# Nanobody variants against an archaeal endonuclease

The target is an endonuclease from Archaea.

Target sequence: MAFFVYMLRCSDGSLYTGYTSDLRRRLEEHKNGRGSRYVRSRLPVYLVHVEGFTRRKDAMKREREIKKLSRKQKKRLAGS

Starting nanobody, numbered sequentially along the chain: QVQLQESGGGLVQPGGSLRLSCAASGSTGDLLLMGWYRQAPGKQREQVATITQSGNINYADSVKGRFTISRDNAKNTVYLQMNSLKPEDTAVYYCNAFWALGVGEFEESWGQGTQVTVSS

In silico complex, binder last:
């Protein structure tokens, strides 16, 4: 089973970071306003980064690392 | 629709090397993540190595130091160099890719698989 860390580019240009074991379900939740309050107020969103992990703890650690990055660093990670 | 074509599998003795290739075609979106998974008979498919659009790499612990993943963005191709092969590396190796398709959409694609057999 895979775990994913992902980033969304929001309508205001900001970057949202999350992790999930089911990327399709989580994106549907975000798109339909059932995800985070931050994303819900900034639709539409675009998937711009994905990392895959075997273990949940590694995905959670990576999510925390990415959240500490500056906006410039996050943009470079997403290849923008 | 994205298609993934693996090549490079085969029969090799313990300690030998193989190089797998996976070419992606038919893409209309951004290729966010490519990687290799493997499945041995009677076991679950497991992640071996992944590489992101920006070059961030992850390896399974069992292959670190022996396998190297790389990519050629111009060809939408990912490679897996497998050195110091062991009998426990025997499996069908699958290429996997994630594609951004627009507003909140993505596609996950799998190749057909290529057999790697390591036996004395």
């Amino acid at each position: 089973m895979a775990f994913f860390v992902y980033m969304l580019r929001c309508s205001d240009g900001s970057l949202y970071t999350g992790y999930t074991s089911d990327l399709r379900r989580r994106l549907e939740e975000h798109k339909n306003g059932r995800g985070s309050r931050y994303v819900r107020s900034r639709l539409p969103v675009y998937l711009v980064h994905v990392e895959g992990f075997t273990r949940r703890k590694d995905a959670m650690k990576r999510e925390r690392e990415i959240k500490k990055l500056s906006r410039k660093q996050k943009k470079r990670l997403a290849g923008s | 629709q994205v298609q993934l074509q693996e090549s490079g599998g085969g029969l090799v003795q313990p300690g030998g090397s193989l190089r797998l290739s996976c070419a992606a075609s038919g893409s209309t979106g951004d290729l966010l993540l490519m990687g290799w998974y493997r499945q041995a008979p009677g076991k679950q498919r497991e992640q071996v190595a992944t590489i992101t659009q920006s070059g961030n790499i992850n390896y399974a612990d069992s292959v670190k130091g022996r396998f190297t993943i790389s990519r050629d963005n111009a060809k939408n191709t990912v490679y897996l160099q497998m050195n110091s092969l062991k009998p426990e590396d025997t499996a069908v190796y699958y290429c996997n890719a994630f594609w951004a398709l627009g507003v909140g959409e993505f596609e996950e694609s799998w190749g057909q698989g290529t057999q790697v057999t390591v036996s004395s």

None of these binders has been made or tested, and all structures and binding outcomes here are computed predictions.

## Variant 1

Does L32E+S54T+G102N raise, lower or preserve binding? In the starting binder, CDR1's L32 lies against target strand residues L47, V48 and V50. CDR2's S54 touches target L77 and hydrogen-bonds to its backbone, while CDR3's G102 grazes target Y46.

Prediction: It lowers binding sharply, so the starting design remains the current lead. No reliable pose emerges. A charge on the hydrophobic strand is a plausible cause, though the mutations are not tested separately.

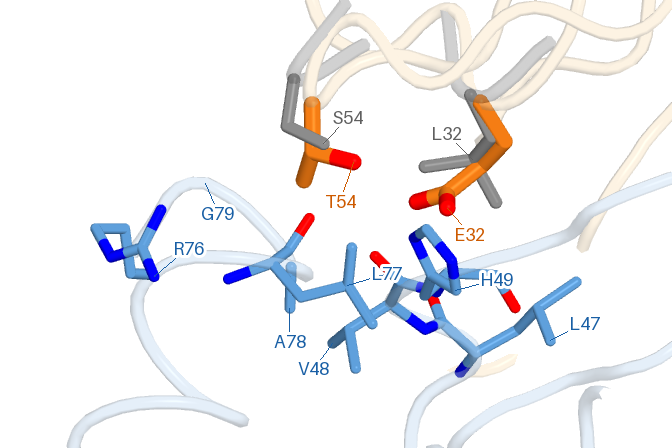
Binder L32E and S54T, overlaid on the earlier pose near target L47, V48 and L77, with old side chains gray, new ones orange and target residues blue. Throughout, dashed lines are the polar contacts of just the one model drawn; the description keeps to bonds found in a majority of the models.

## Variant 2

Does G29S+V103Y make the association less stable? Binder G29, in CDR1, has no lasting target contact, and V103, in CDR3, rests on target P44 and Y46.

Prediction: No, it becomes more stable, and both mutations enter the current lead. S29 stays clear of the target, while Y103 meets target Y46. Contact between the aromatic rings may explain the gain, though S29 could help indirectly.

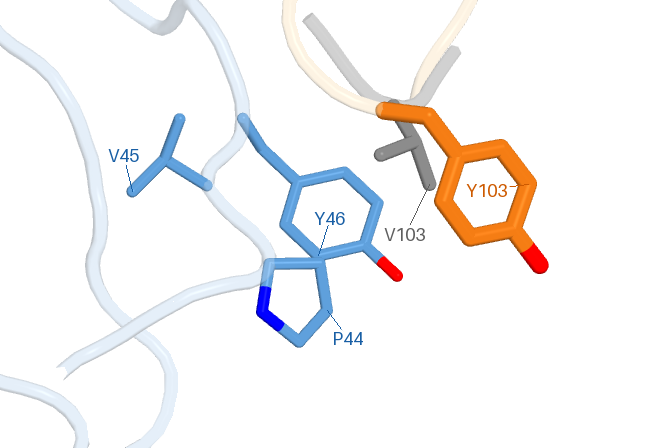
Binder V103Y beside target P44, V45 and Y46.

## Variant 3

Does L32W+E108Q undermine what the current lead does well? Binder L32 covers target L47, V48 and V50, and CDR3's E108 brushes target R24.

Prediction: Yes, severely, and the lead is unchanged. The binder has no dependable placement. Tryptophan may be too bulky for leucine's site, and removing a negative charge near target R24 could also matter.

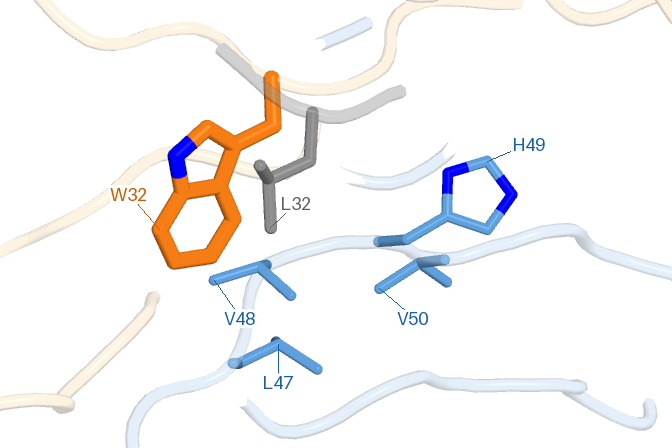
Binder L32W beside target L47, V48, H49 and V50.

## Variant 4

Does F98V+G104H strengthen, weaken or preserve binding? In the binder's CDR3, F98 contacts target F4 and L23, and G104 forms a backbone-to-backbone hydrogen bond with target V45.

Prediction: It weakens binding greatly, and neither mutation is kept. The pose is uncertain. Valine may be too short to bridge target F4 and L23, or histidine may fit poorly beside the V45 loop.

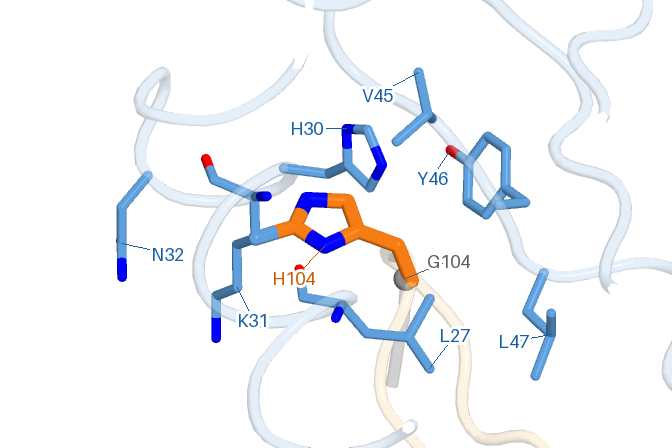
Binder G104H near target L27, K31 and V45.

## Variant 5

Does N58Q+F98A+G102P destabilize the complex? Binder N58, in CDR2, sits against target F53. Binder F98 meets target F4 and L23, and G102 skims target Y46.

Prediction: Yes, it is far less stable, and the lead stands. With no trustworthy pose, the cause is unclear. Alanine probably leaves a hydrophobic gap, and proline could distort CDR3.

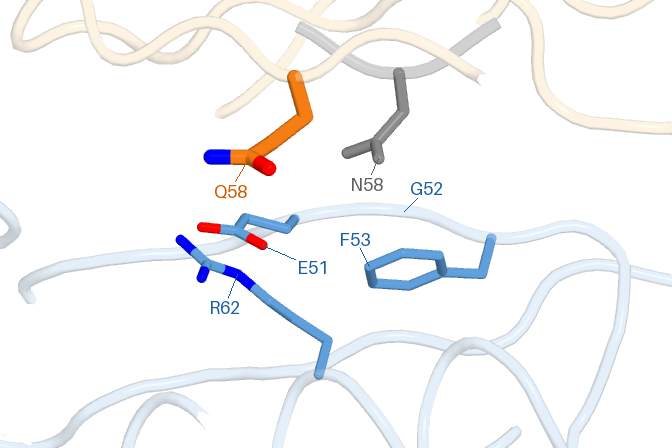
Binder N58Q near target E51, G52 and F53.

## Variant 6

Does T52V+Y103W+F106Y undercut the current lead? Binder T52, in CDR2, touches target H49, and Y103 touches target Y46. CDR3's F106 nestles among target L23, R24, L27 and L47, with its backbone hydrogen-bonded to R24.

Prediction: Yes, by a wide margin, so the mutations are dropped. No convincing pose is found. Both aromatic replacements add bulk, and tyrosine brings a hydroxyl into a leucine-rich site, but neither can be singled out.

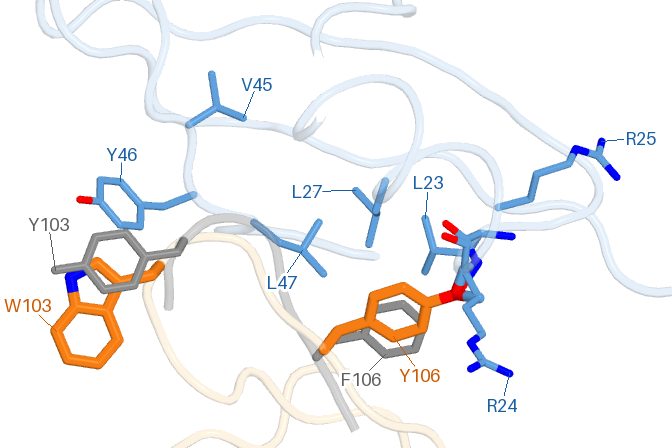
Binder F106Y and Y103W near target L23, R24, L27 and Y46.

## Variant 7

Does S54A+G102E+F106M raise, lower or preserve binding? Binder S54 hydrogen-bonds to the target's L77 backbone, G102 grazes target Y46, and F106 contacts target L23, R24, L27 and L47.

Prediction: It lowers binding greatly, and the lead is retained. A54 loses the hydrogen bond, and E102 makes only glancing contact with target Y46. M106 keeps target R24, L27 and L47 but loses L23 and its backbone bond to R24. These losses may add up, or glutamate may disturb CDR3.

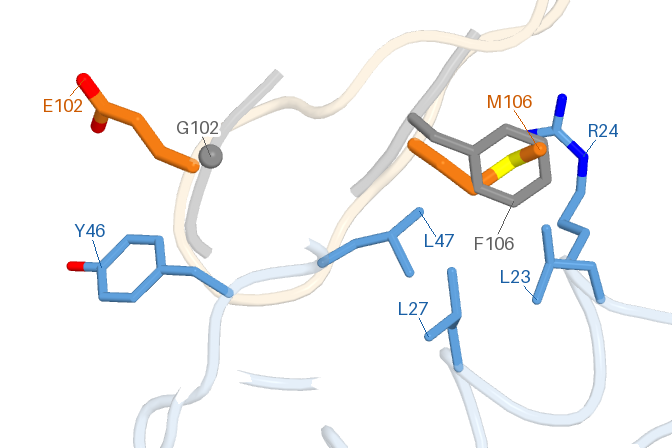
Binder F106M and G102E near target L23, R24, L27 and Y46.

## Variant 8

Does F98L+G102E+G104P make the association less stable? Binder F98 rests on target F4 and L23, G102 brushes target Y46, and G104 pairs with the backbone of target V45.

Prediction: Yes, it is less stable, and the lead stays. L98 only skims target L23 and V50, while E102 settles against target Y46. P104, lacking a backbone NH, trades the hydrogen bond for contact with target L27, K31 and V45. The looser fit at binder position 98 may outweigh these additions.

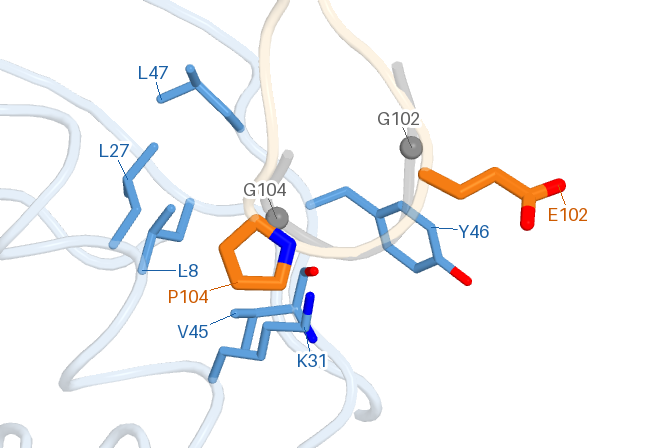
Binder G104P and G102E near target L27, K31, V45 and Y46.

## Variant 9

Does T52S+G104P undermine the current lead? Binder T52 lies against target H49, and G104 hydrogen-bonds to target V45.

Prediction: No, it builds on the lead, and both mutations carry forward. P104 again contacts target L27, K31 and V45, while S52 lightly touches target H49, V50 and E51. Binder T50 and N58 replace framework Q47 in bonding to the target's G52 backbone, and binder N56 reaches target E51. The smaller serine may let CDR2 settle along the strand. Proline alone evidently does not explain the previous loss.

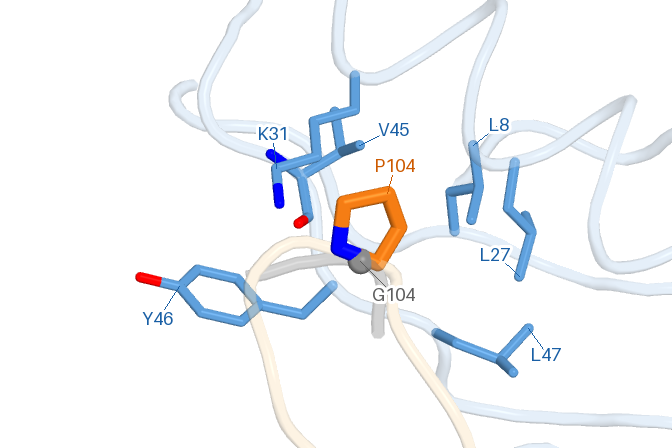
Binder G104P near target L27, K31 and V45.

## Variant 10

Does S52N+Y103D+F106I strengthen, weaken or preserve binding? Binder S52 skims target H49, V50 and E51, Y103 leans on target Y46, and F106 occupies the site around target L27.

Prediction: It weakens binding sharply, leaving the lead in place. The pose is unreliable. Aspartate gives up the aromatic contact, and branched isoleucine may suit the helix surface poorly, but their shares are unknown.

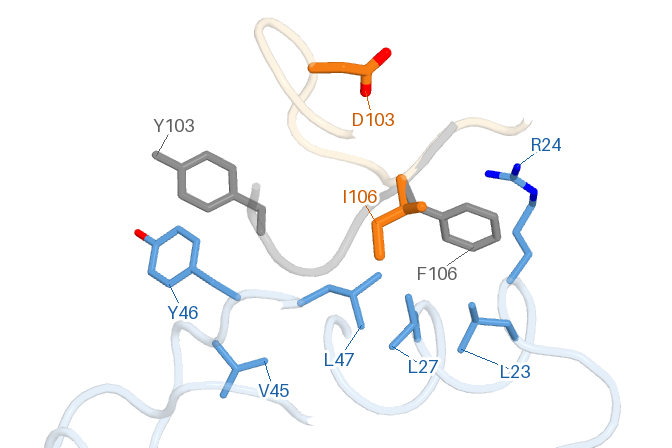
Binder F106I and Y103D, overlaid on the earlier pose near target L23, R24, L27 and Y46.

## Variant 11

Does L33R+T50I+S54N destabilize the complex? Binder L33, in CDR1, contacts target V50 and E51. In CDR2, T50 and S54 hydrogen-bond to the backbones of target G52 and L77, respectively.

Prediction: Yes, it is much less stable, and nothing is kept. N54 preserves its bond, and binder F98 gains target V50, but R33 only grazes target F4 and V50. I50 has no hydroxyl and loses target G52, as does binder N58. Lost backbone bonds and a charge on a hydrophobic patch probably both hurt.

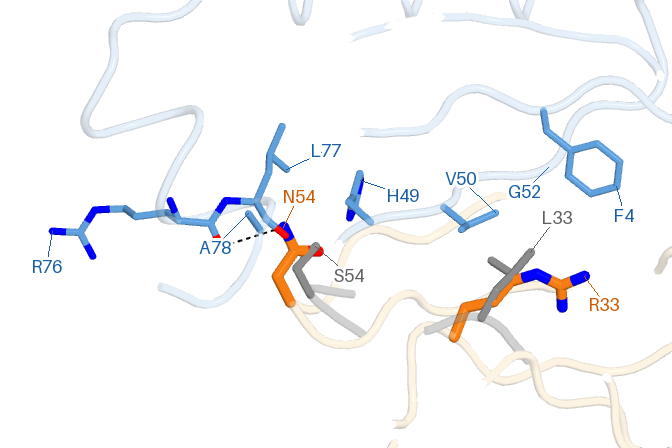
Binder S54N and L33R near target F4, V50 and L77.

## Variant 12

Does Q53R+F98I+F106M undercut the current lead? Binder Q53, in CDR2, brushes target V48, A78 and G79. Binder F98 meets target F4 and L23, and F106 meets target L23, R24, L27 and L47.

Prediction: No, it improves on the lead and replaces it. R53 hydrogen-bonds to the backbones of target V48 and A78, and I98 retains F4 and L23. M106 loses target L47 but keeps the rest, including the R24 bond. Binder S54 loses its bond to target L77. Arginine's long reach plausibly drives the gain, although it is not isolated.

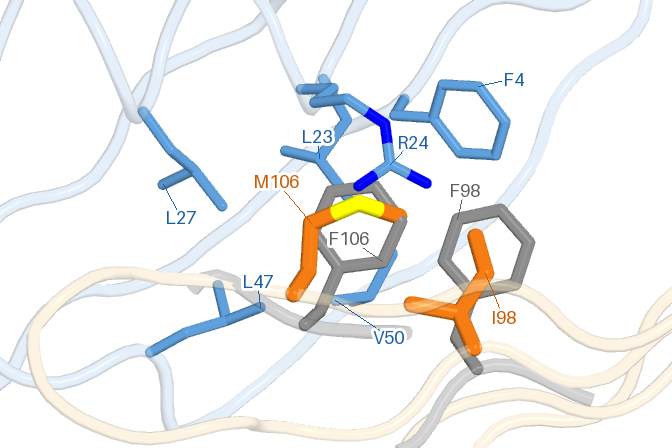
Binder F106M and F98I near target F4, L23, R24 and L27.

## Variant 13

Does S54A+E105S raise, lower or preserve binding? Binder S54 now simply rests on target L77, and CDR3's E105 forms a salt bridge with target K31.

Prediction: It roughly preserves binding, and the lead is unchanged. A54 still contacts target L77, while S105 lightly touches target L27, E28, K31 and L47. The exposed-looking salt bridge may contribute little, or alanine may offset its loss.

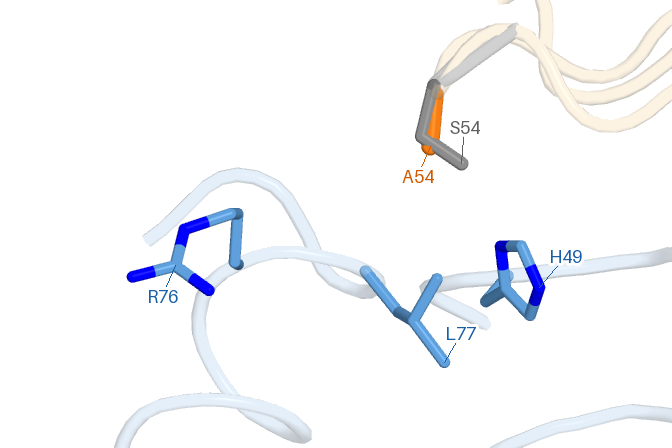
Binder S54A beside target H49, R76 and L77.

## Variant 14

Does R53Y+N58W make the association less stable? Binder R53 bonds to the backbones of target V48 and A78. Binder N58 bonds to that of target G52 and touches target F53.

Prediction: Yes, far less stable, so the lead holds. Y53 merely grazes target G79, and W58 lies on target F53 and T54. Both positions lose their hydrogen bonds, as does binder T50, although binder S54 regains its bond to target L77. Aromatic bulk seems a poor substitute for these polar anchors.

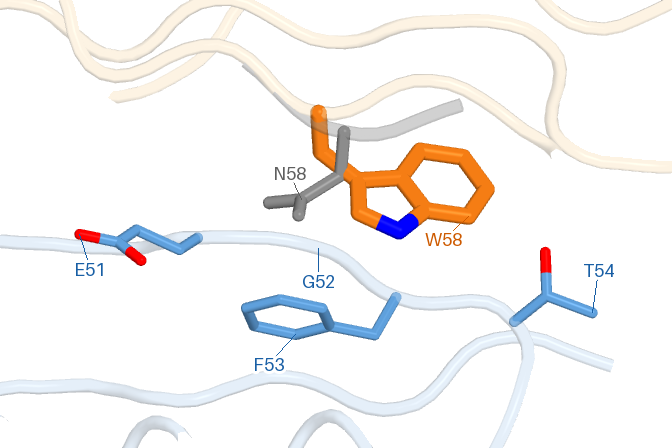
Binder N58W beside target G52, F53 and T54.

## Variant 15

Does S54A+W99S+P104E undermine the current lead? Binder S54 touches target L77, CDR3's W99 has no persistent target contact, and P104 sits against target K31 and V45.

Prediction: No, it builds on the lead, and all the mutations are adopted. A54 keeps target L77, and S99 stays off the target. E104 restores backbone pairing with target V45 and contacts target K31, P44 and V45. Binder D30 and A100 gain target Y46, and I98 gains V50, while M106 loses L23 and E107 loses a salt bridge to R24. Having both a backbone NH and side-chain contacts at position 104 may help, as may a reshaped CDR3.

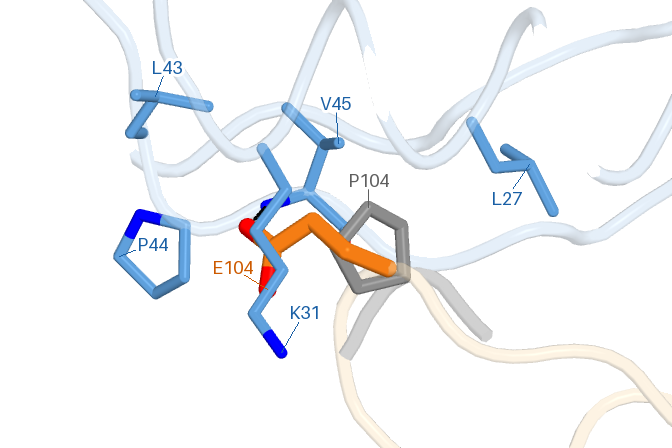
Binder P104E near target K31, P44 and V45.

## Variant 16

Does L31I+N56S strengthen, weaken or preserve binding? Binder L31, in CDR1, makes no regular target contact, and CDR2's N56 touches target E51.

Prediction: It leaves binding about the same, and neither mutation is kept. I31 remains off the target. S56 adds a hydrogen bond to target E51, but binder D30 loses one to target Y46, so the changes may cancel.

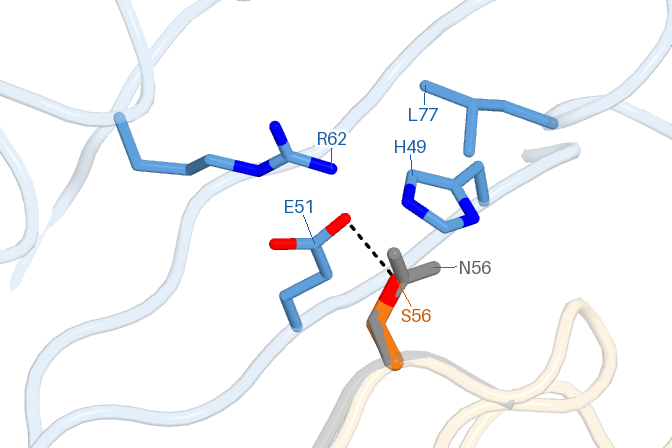
Binder N56S near target H49, E51 and R62.

## What does this target want from a binder?

The best design is variant 15, predicted to bind far better than the start, with a confidently modelled interface. It carries G29S+T52S+Q53R+S54A+F98I+W99S+V103Y+G104E+F106M.

Final sequence: QVQLQESGGGLVQPGGSLRLSCAASGSTSDLLLMGWYRQAPGKQREQVATISRAGNINYADSVKGRFTISRDNAKNTVYLQMNSLKPEDTAVYYCNAISALGYEEMEESWGQGTQVTVSS

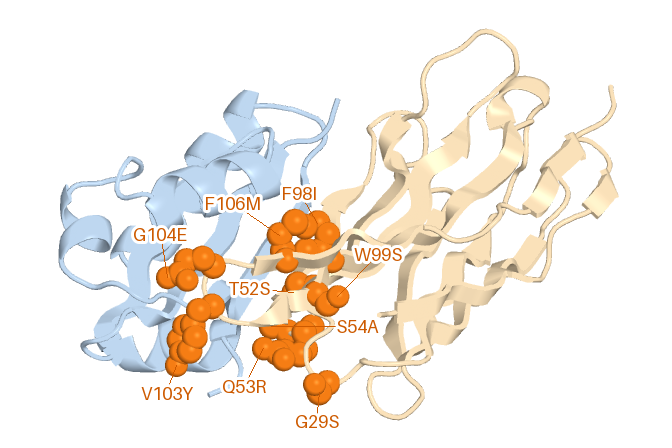
The final complex, with the target pale blue, the binder pale orange and side chains that differ from the start as orange spheres.

The predictions favor a hydrophobic center: binder L32 and L33 on the target strand around V50, isoleucine or phenylalanine at binder position 98 against target F4 and L23, and methionine or phenylalanine at 106 against the helix bearing target R24 and L27.

Around it, they favor hydrogen bonds to the target's backbone, from binder R53 to V48 and A78, binder T50 and N58 to G52, and binder E104 to V45. Tyrosine suits binder position 103 beside target Y46, and small residues suit binder positions 52 and 54.

They disfavor variants that put charge at binder positions 32, 33 or 103, tryptophan at 32, valine, alanine or leucine at 98, or aromatics at 53 and 58, as well as those replacing G102. Every variant combines mutations, so these preferences for individual positions remain inferences.